Engineer: The target is a bacterial polymerase beta nucleotidyltransferase domain-containing protein: MAVAVDTLLARRDEARRARRIALYAETRRRLREALAELVPGHRIWVFGSLTTPGRFNDRSDVDLALAEESQSISLGRLASELTERIGRPVDVVLLDRCRLRDRILRDGEQWTC

The starting minibinder is: GTLVFDRVVPRNDVDGATVRFTLPGDDDDEVVVHIFVLFYDDFTRVSVFVRGEKRFGATYPPSDLRVRVEYDVETDRLAVEVRVL

Predicted complex (target, then binder):
């Protein structure tokens, strides 16, 4: 017995998941390019949904922690510049001043720009 | 569906203003619109993104702004008006 409605729903779900994975990949690409320009050589942790391909979606923000403050750009300015380039809110914290430090180090992704 | 955003955004916000809207699209698809009013030392940027693509971007003096954004999902038409106060 063919269940055409179930098949249509399954194809829609697959397309939505494929969209989220593509968004995840593109957002990470834009982020790497922006960080290389704005804070070259810095150690950065990406955490939150941008570390999980299937969970990152159009509503997701980008969460970053820096190991050390930049000498050339403030955290506030960096967050604003990233937001404009990524096209979604970007939150930037200092790792050593963040109450989530241990979680970020455990579950986050370290990038070197 | 139609988005209408019309607000005075005061310059006193250190990080600026970020507003996200989710509108129903065709076939239960969602359309996400981001409106950014981002403050820098000597200027303010206003940007509007639809489905992750930049559809509007302009630079203004560092003052209070009145920002009006209209977006129509069915026609994919965006109108942005910004007034320096």
């Amino acid at each position: 017995m063919a269940v055409a409605v179930d098949t249509l729903l399954a194809r829609r779900d697959e397309a939505r998941r494929a969209r989220r994975i593509a968004l995840y990949a593109e957002t990470r690409r834009r982020l790497r390019e922006a960080l290389a320009e704005l804070v070259p050589g810095h150690r950065i942790w990406v955490f939150g949904s941008l570390t999980t391909p299937g969970r990152f979606n159009d509503r997701s923000d980008v969460d970053l922690a820096l190991a050390e403050e930049s000498q050339s750009i403030s955290l506030g300015r960096l967050a604003s510049e990233l937001t404009e380039r990524i096209g979604r809110p970007v939150d930037v914290v200092l790792l050593d001043r963040c109450r989530l430090r241990d979680r970020i180090l455990r579950d986050g992704e370290q990038w070197t720009c | 569906g139609t988005l209408v955003f019309d607000r005075v955004v005061p310059r006193n916000d250190v990080d600026g203003a970020t507003v996200r809207f989710t509108l129903p699209g065709d076939d239960d698809d969602e359309v996400v619109v981001h409106i950014f009013v981002l403050f820098y030392d000597d200027f303010t940027r206003v940007s509007v993104f639809v489905r992750g693509e930049k559809r509007f971007g302009a630079t203004y003096p560092p003052s209070d702004l009145r920002v009006r954004v209209e977006y129509d999902v069915e026609t994919d038409r965006l109108a942005v008006e910004v007034r320096v106060l």

Analyst: All structures and binding effects here are computed, not measured.

Engineer: Binder Asp28 forms a salt bridge with target Arg12, and binder Arg51 grazes target Arg19. Imagine a version with D28E/R51I. How does its affinity compare?

Analyst: Predicted affinity is far lower, with no reliable binding pose. Glutamate keeps the charge but adds length, while isoleucine puts a branched hydrophobe in a loop. Either could be responsible.

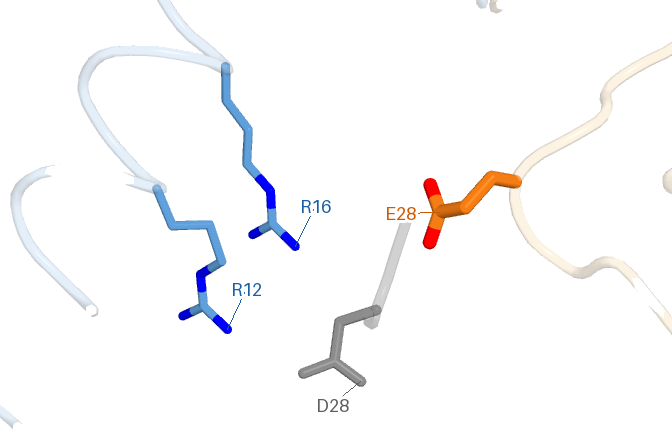
D28E overlaid on the earlier pose near target Arg12 and Arg16, with the old side chain gray, the new orange and the target blue. Only one of the repeated predictions is pictured each time, with dashes for its possible hydrogen bonds; the description keeps to bonds found in a majority of the models.

Engineer: Binder Arg45 and Lys54 both form salt bridges with target Glu84. Does R45P/K54E bind better?

Analyst: No, it is predicted to be far worse, without a dependable pose. Both positive partners of Glu84 vanish, one becoming a like charge, and proline probably disrupts the binder's strand.

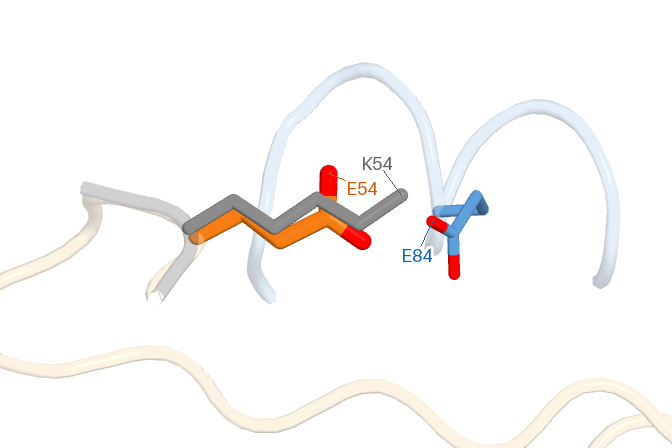
K54E overlaid on the earlier pose beside target Glu84.

Engineer: Binder Pro24 has no steady contact, and binder Leu38 rests against target Ser80. Does P24E/L38F improve binding?

Analyst: Yes, predicted binding improves greatly, and this becomes the template, the design to beat. Glu24 forms a salt bridge with target Arg59, while Phe38 spreads over target Ser80, Thr83 and Glu84. Binder Asp15 also pairs with target Arg77, and binder Arg20 switches from target Asp61 to Asp91. Charge pairing and broader helix coverage may both contribute.

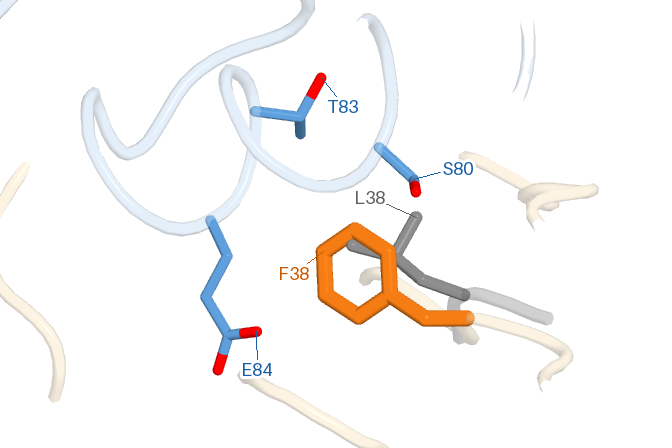
L38F with target Ser80, Thr83 and Glu84.

Engineer: Binder Val4 has no lasting contact, and binder Gly25 brushes target Arg59. Does V4L/G25A hold the target more firmly than the template?

Analyst: No, less firmly in the prediction. Neither new residue touches the target steadily. Alanine might restrict the loop, but the contacts don't explain the decline.

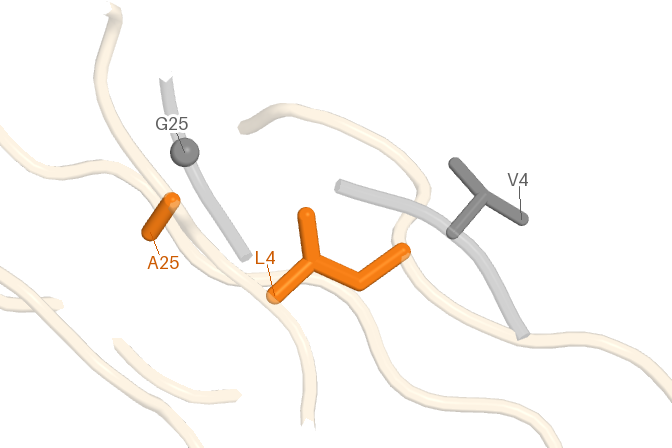
G25A and V4L, with no target residue near enough to draw.

Engineer: Binder His34 lies against target Arg88 and Pro89, and Gly25 again starts by brushing Arg59. Does G25A/H34W leave binding unchanged?

Analyst: Yes, predicted binding is about the same, so the template stays. Trp34 additionally reaches target Arg59 and Gly87, and Ala25's backbone hydrogen-bonds to Arg59. Binder Glu30 loses target Arg16, however, so gains and losses may cancel.

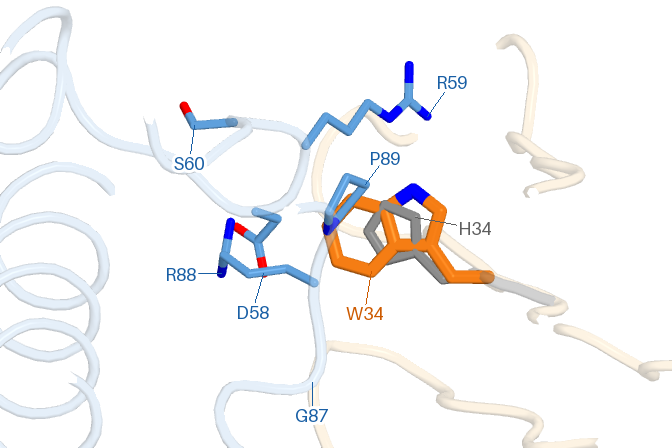
H34W with target Arg59, Gly87, Arg88 and Pro89.

Engineer: Imagine A17R/H34W instead. Binder Ala17 has no steady contact, and His34 sits on target Arg88 and Pro89. How does affinity compare?

Analyst: It is computed to be lower. Trp34 makes the same broad contacts, while Arg17 only skims target Ser80. Added positive charge may suit this arginine-rich surface poorly, though that swap isn't isolated.

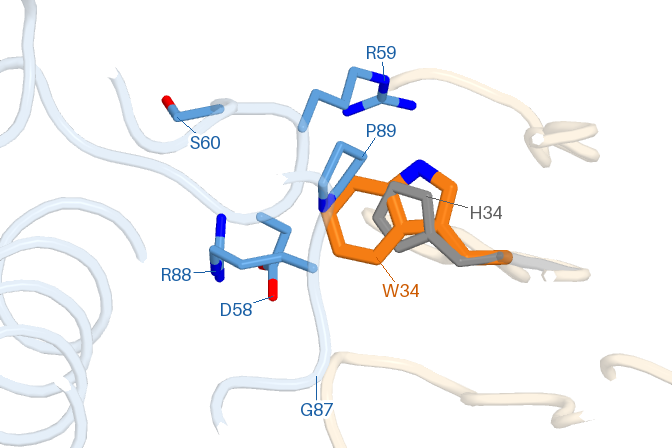
H34W among target Asp58, Arg59, Arg88 and Pro89.

Engineer: Binder Gly1 makes no steady contact, and Gly25 just reaches target Arg59. Does G1M/G25A bind better?

Analyst: No, far worse by prediction. Neither replacement engages the target. Binder Arg20 trades target Asp91 for Asp61, and binder Glu30 loses its bridge to target Arg16, but the size of the drop is hard to explain.

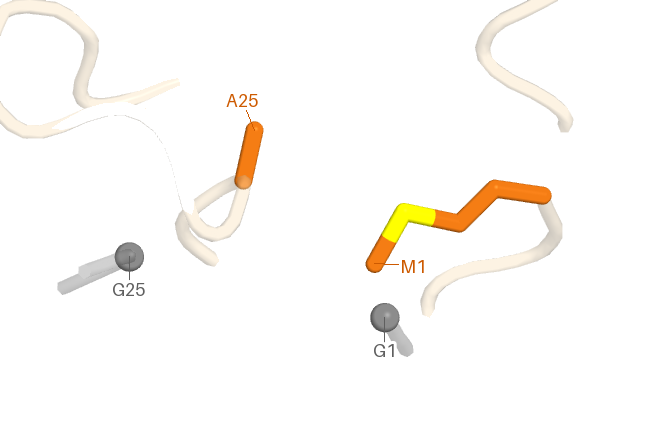
G25A and G1M, with no target residue within drawing range.

Engineer: Binder Gly16 lightly touches target Gly76, Arg77 and Ser80. Binder Phe36 covers target Thr83, Gly87, Arg88 and Pro89. Does G16A/F36D improve binding?

Analyst: No, predicted binding declines sharply, and no trustworthy pose emerges. Aspartate probably buries a charge where the ring provided nonpolar packing, and alanine may also crowd the target helix.

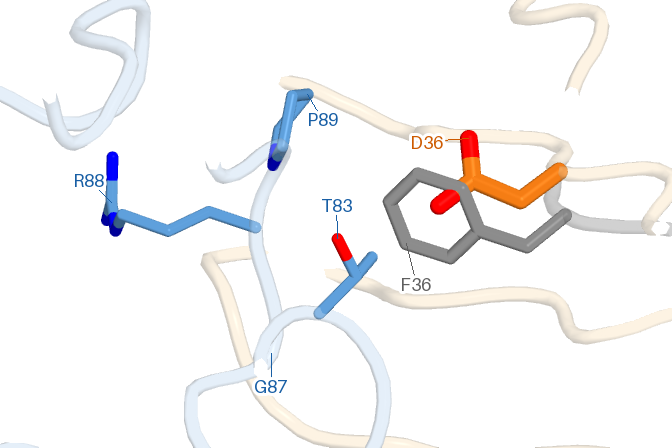
F36D with target Thr83, Gly87, Arg88 and Pro89.

Engineer: Binder Arg20 touches target Pro89, hydrogen-bonds to the Val90 backbone and pairs with Asp91. Binder Val32 leans on target Asp58. Does R20A/V32D hold more firmly?

Analyst: No, the modelled hold is much weaker. Ala20 retains only a faint touch on Pro89. Asp32 gains a salt bridge with target Arg59, but that apparently cannot offset losing arginine's anchoring and valine's packing.

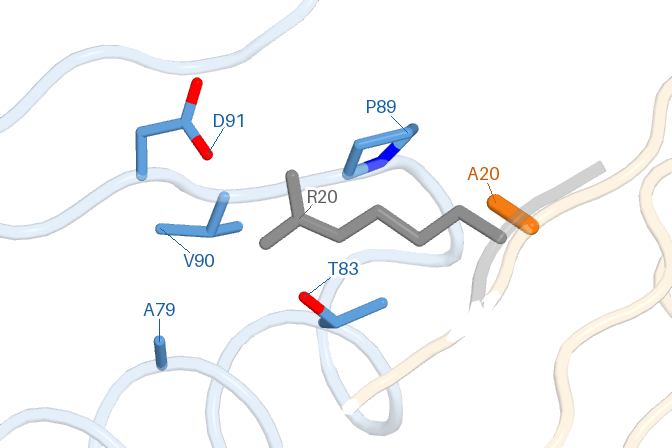
R20A with target Pro89, Val90 and Asp91.

Engineer: Binder Thr18 grazes target Ser80, and binder Phe36 spans target Thr83, Gly87, Arg88 and Pro89. Does T18I/F36M leave binding unchanged?

Analyst: No, predicted binding falls steeply. Ile18 settles against target Ser80 and Thr83, while Met36 keeps the ring's partners except Gly87. A flexible chain may fill this site less well than a flat ring, though isoleucine could share the blame.

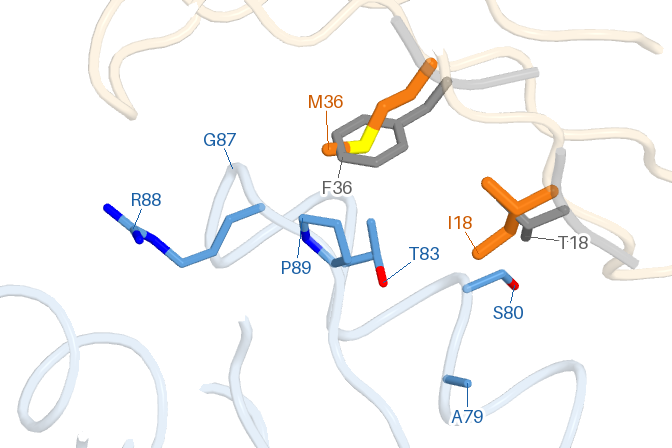
F36M and T18I with target Ser80, Thr83, Gly87, Arg88 and Pro89.

Engineer: Binder Gly52 hydrogen-bonds through its backbone to target Arg30, and binder Lys54 pairs with target Glu84. How would affinity compare with G52F/K54H?

Analyst: Expected affinity is far lower, and the pose becomes uncertain. Phenylalanine may not tolerate the loop shape glycine allows, and mostly neutral histidine is a poor substitute in a salt bridge.

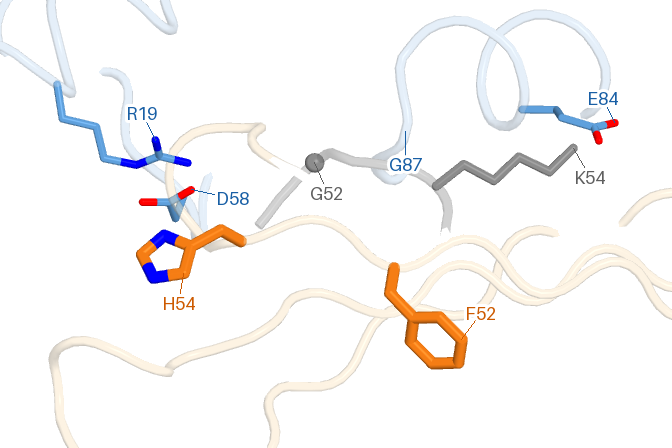
G52F and K54H overlaid on the earlier pose near target Arg19, Asp58, Glu84 and Gly87.

Engineer: Neither Val4 nor Leu23 of the binder contacts the target steadily. Does V4L/L23Y bind better?

Analyst: Yes, it is predicted to bind better and becomes the template. Both positions still lack steady contact, though binder Asp15 now also nestles against target Arg77. The effect may be indirect, through the binder's own packing. V4L also appeared in a weaker candidate, so it can't simply take the credit.

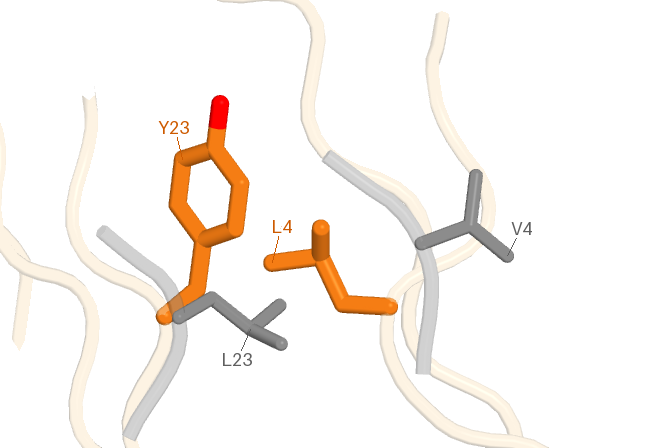
V4L and L23Y, with no target residue close enough to show.

Engineer: On this template, binder Ala17 still lacks steady contact, and His34 meets target Arg88 and Pro89. Does A17R/H34W improve binding here?

Analyst: No, predicted binding declines again. Trp34 adds target Arg59 and Gly87, Arg17 hardly reaches target Ser80, and binder Arg20 shifts from target Asp91 to Asp61. Tryptophan's wider footprint has brought no net gain in any pairing.

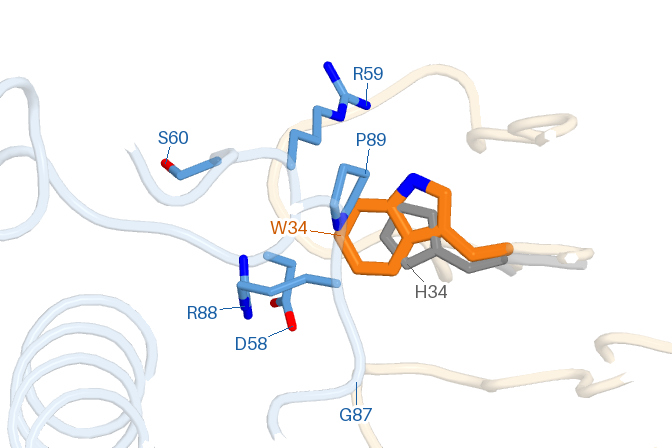
H34W beside target Arg59, Ser60, Gly87, Arg88 and Pro89.

Engineer: Binder Asp15 packs and pairs with target Arg77. Binder Arg51 bridges to target Asp58 and, despite their like charges, lies against target Arg19 with a backbone hydrogen bond. Does D15P/R51H hold more firmly?

Analyst: No, less firmly in the model. Pro15 loses Arg77, and His51 only brushes Asp58. Binder Asp41 picks up Arg77, but that seemingly doesn't compensate for two lost salt bridges.

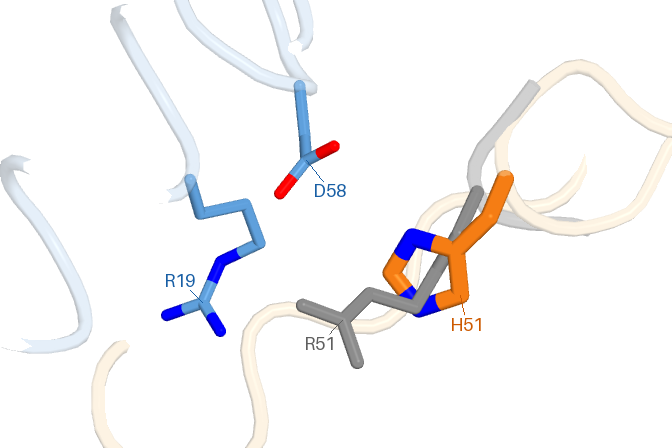
R51H with target Arg19 and Asp58.

Engineer: With binder Asp15 on target Arg77 and binder His34 on target Arg88 and Pro89, does D15P/H34Y leave binding unchanged?

Analyst: No, computed binding goes far down. Tyr34 keeps histidine's partners, but Pro15 again abandons Arg77, and binder Arg20 loses target Pro89 and Asp91. Those losses plausibly outweigh new salt bridges to target Arg59 and Arg30.

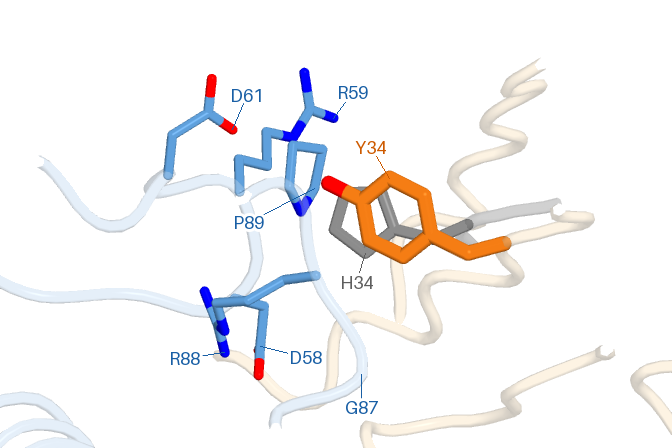
H34Y with target Arg59, Arg88 and Pro89.

Engineer: Binder Asp28's backbone hydrogen-bonds to target Arg16, and binder Phe38 covers target Ser80, Thr83 and Glu84. Imagine D28Q/F38N. How does affinity compare?

Analyst: Predicted affinity is far lower. Gln28 scarcely touches Arg16, and Asn38 only grazes Ser80 and Glu84. Binder Arg20 and Arg45 also lose their salt bridges. Small, polar asparagine likely leaves the helix poorly covered, although removing the loop's charge may matter too.

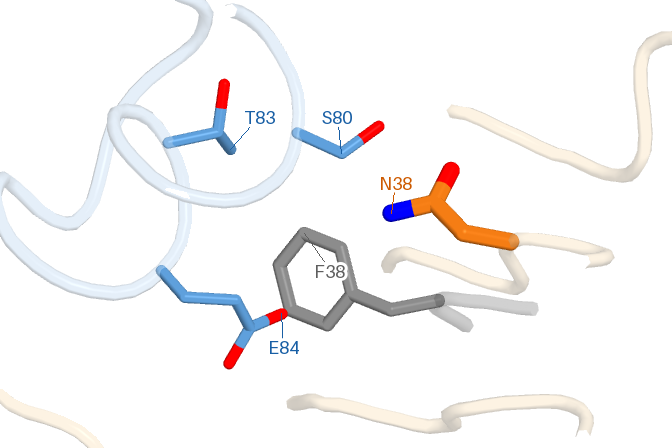
F38N with target Ser80, Thr83 and Glu84.

Engineer: Which design is best overall?

Analyst: The one carrying V4L/L23Y/P24E/L38F, predicted to bind far better than the start: GTLLFDRVVPRNDVDGATVRFTYEGDDDDEVVVHIFVFFYDDFTRVSVFVRGEKRFGATYPPSDLRVRVEYDVETDRLAVEVRVL

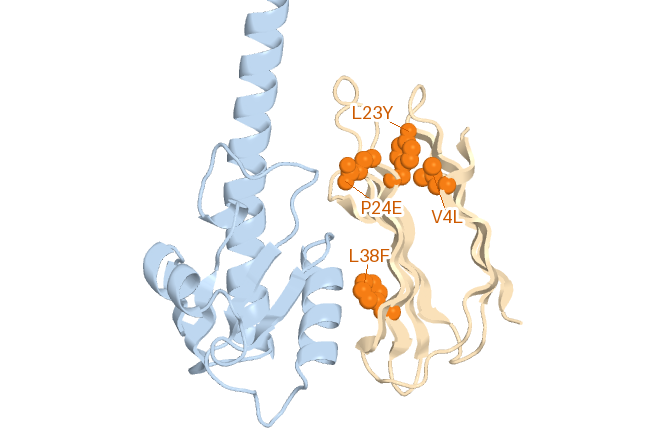
The final complex, with the target pale blue, the binder pale orange and the changed side chains as orange spheres.

Engineer: What does this target want from a binder?

Analyst: The predictions favor an aromatic strand surface over the target's stretch from Ser80 to Pro89, with phenylalanine at binder positions 36 and 38, supported by Tyr40 and Phe49. Histidine suffices at 34.

Around that surface, they favor matched charges. Binder Asp15, Glu24 and Glu30 meet target Arg77, Arg59 and Arg16, while binder Arg20, Arg45 and Arg51 meet target Asp91, Glu84 and Asp58. Binder glycines 25 and 52 offer backbone hydrogen bonds to target Arg59 and Arg30.

They disfavor replacing the two central phenylalanines with polar or flexible residues, removing those charge partners, placing a negative charge near target Glu84, and adding bulk at binder Gly52. Because every candidate changes two residues, these preferences remain inferences about individual positions.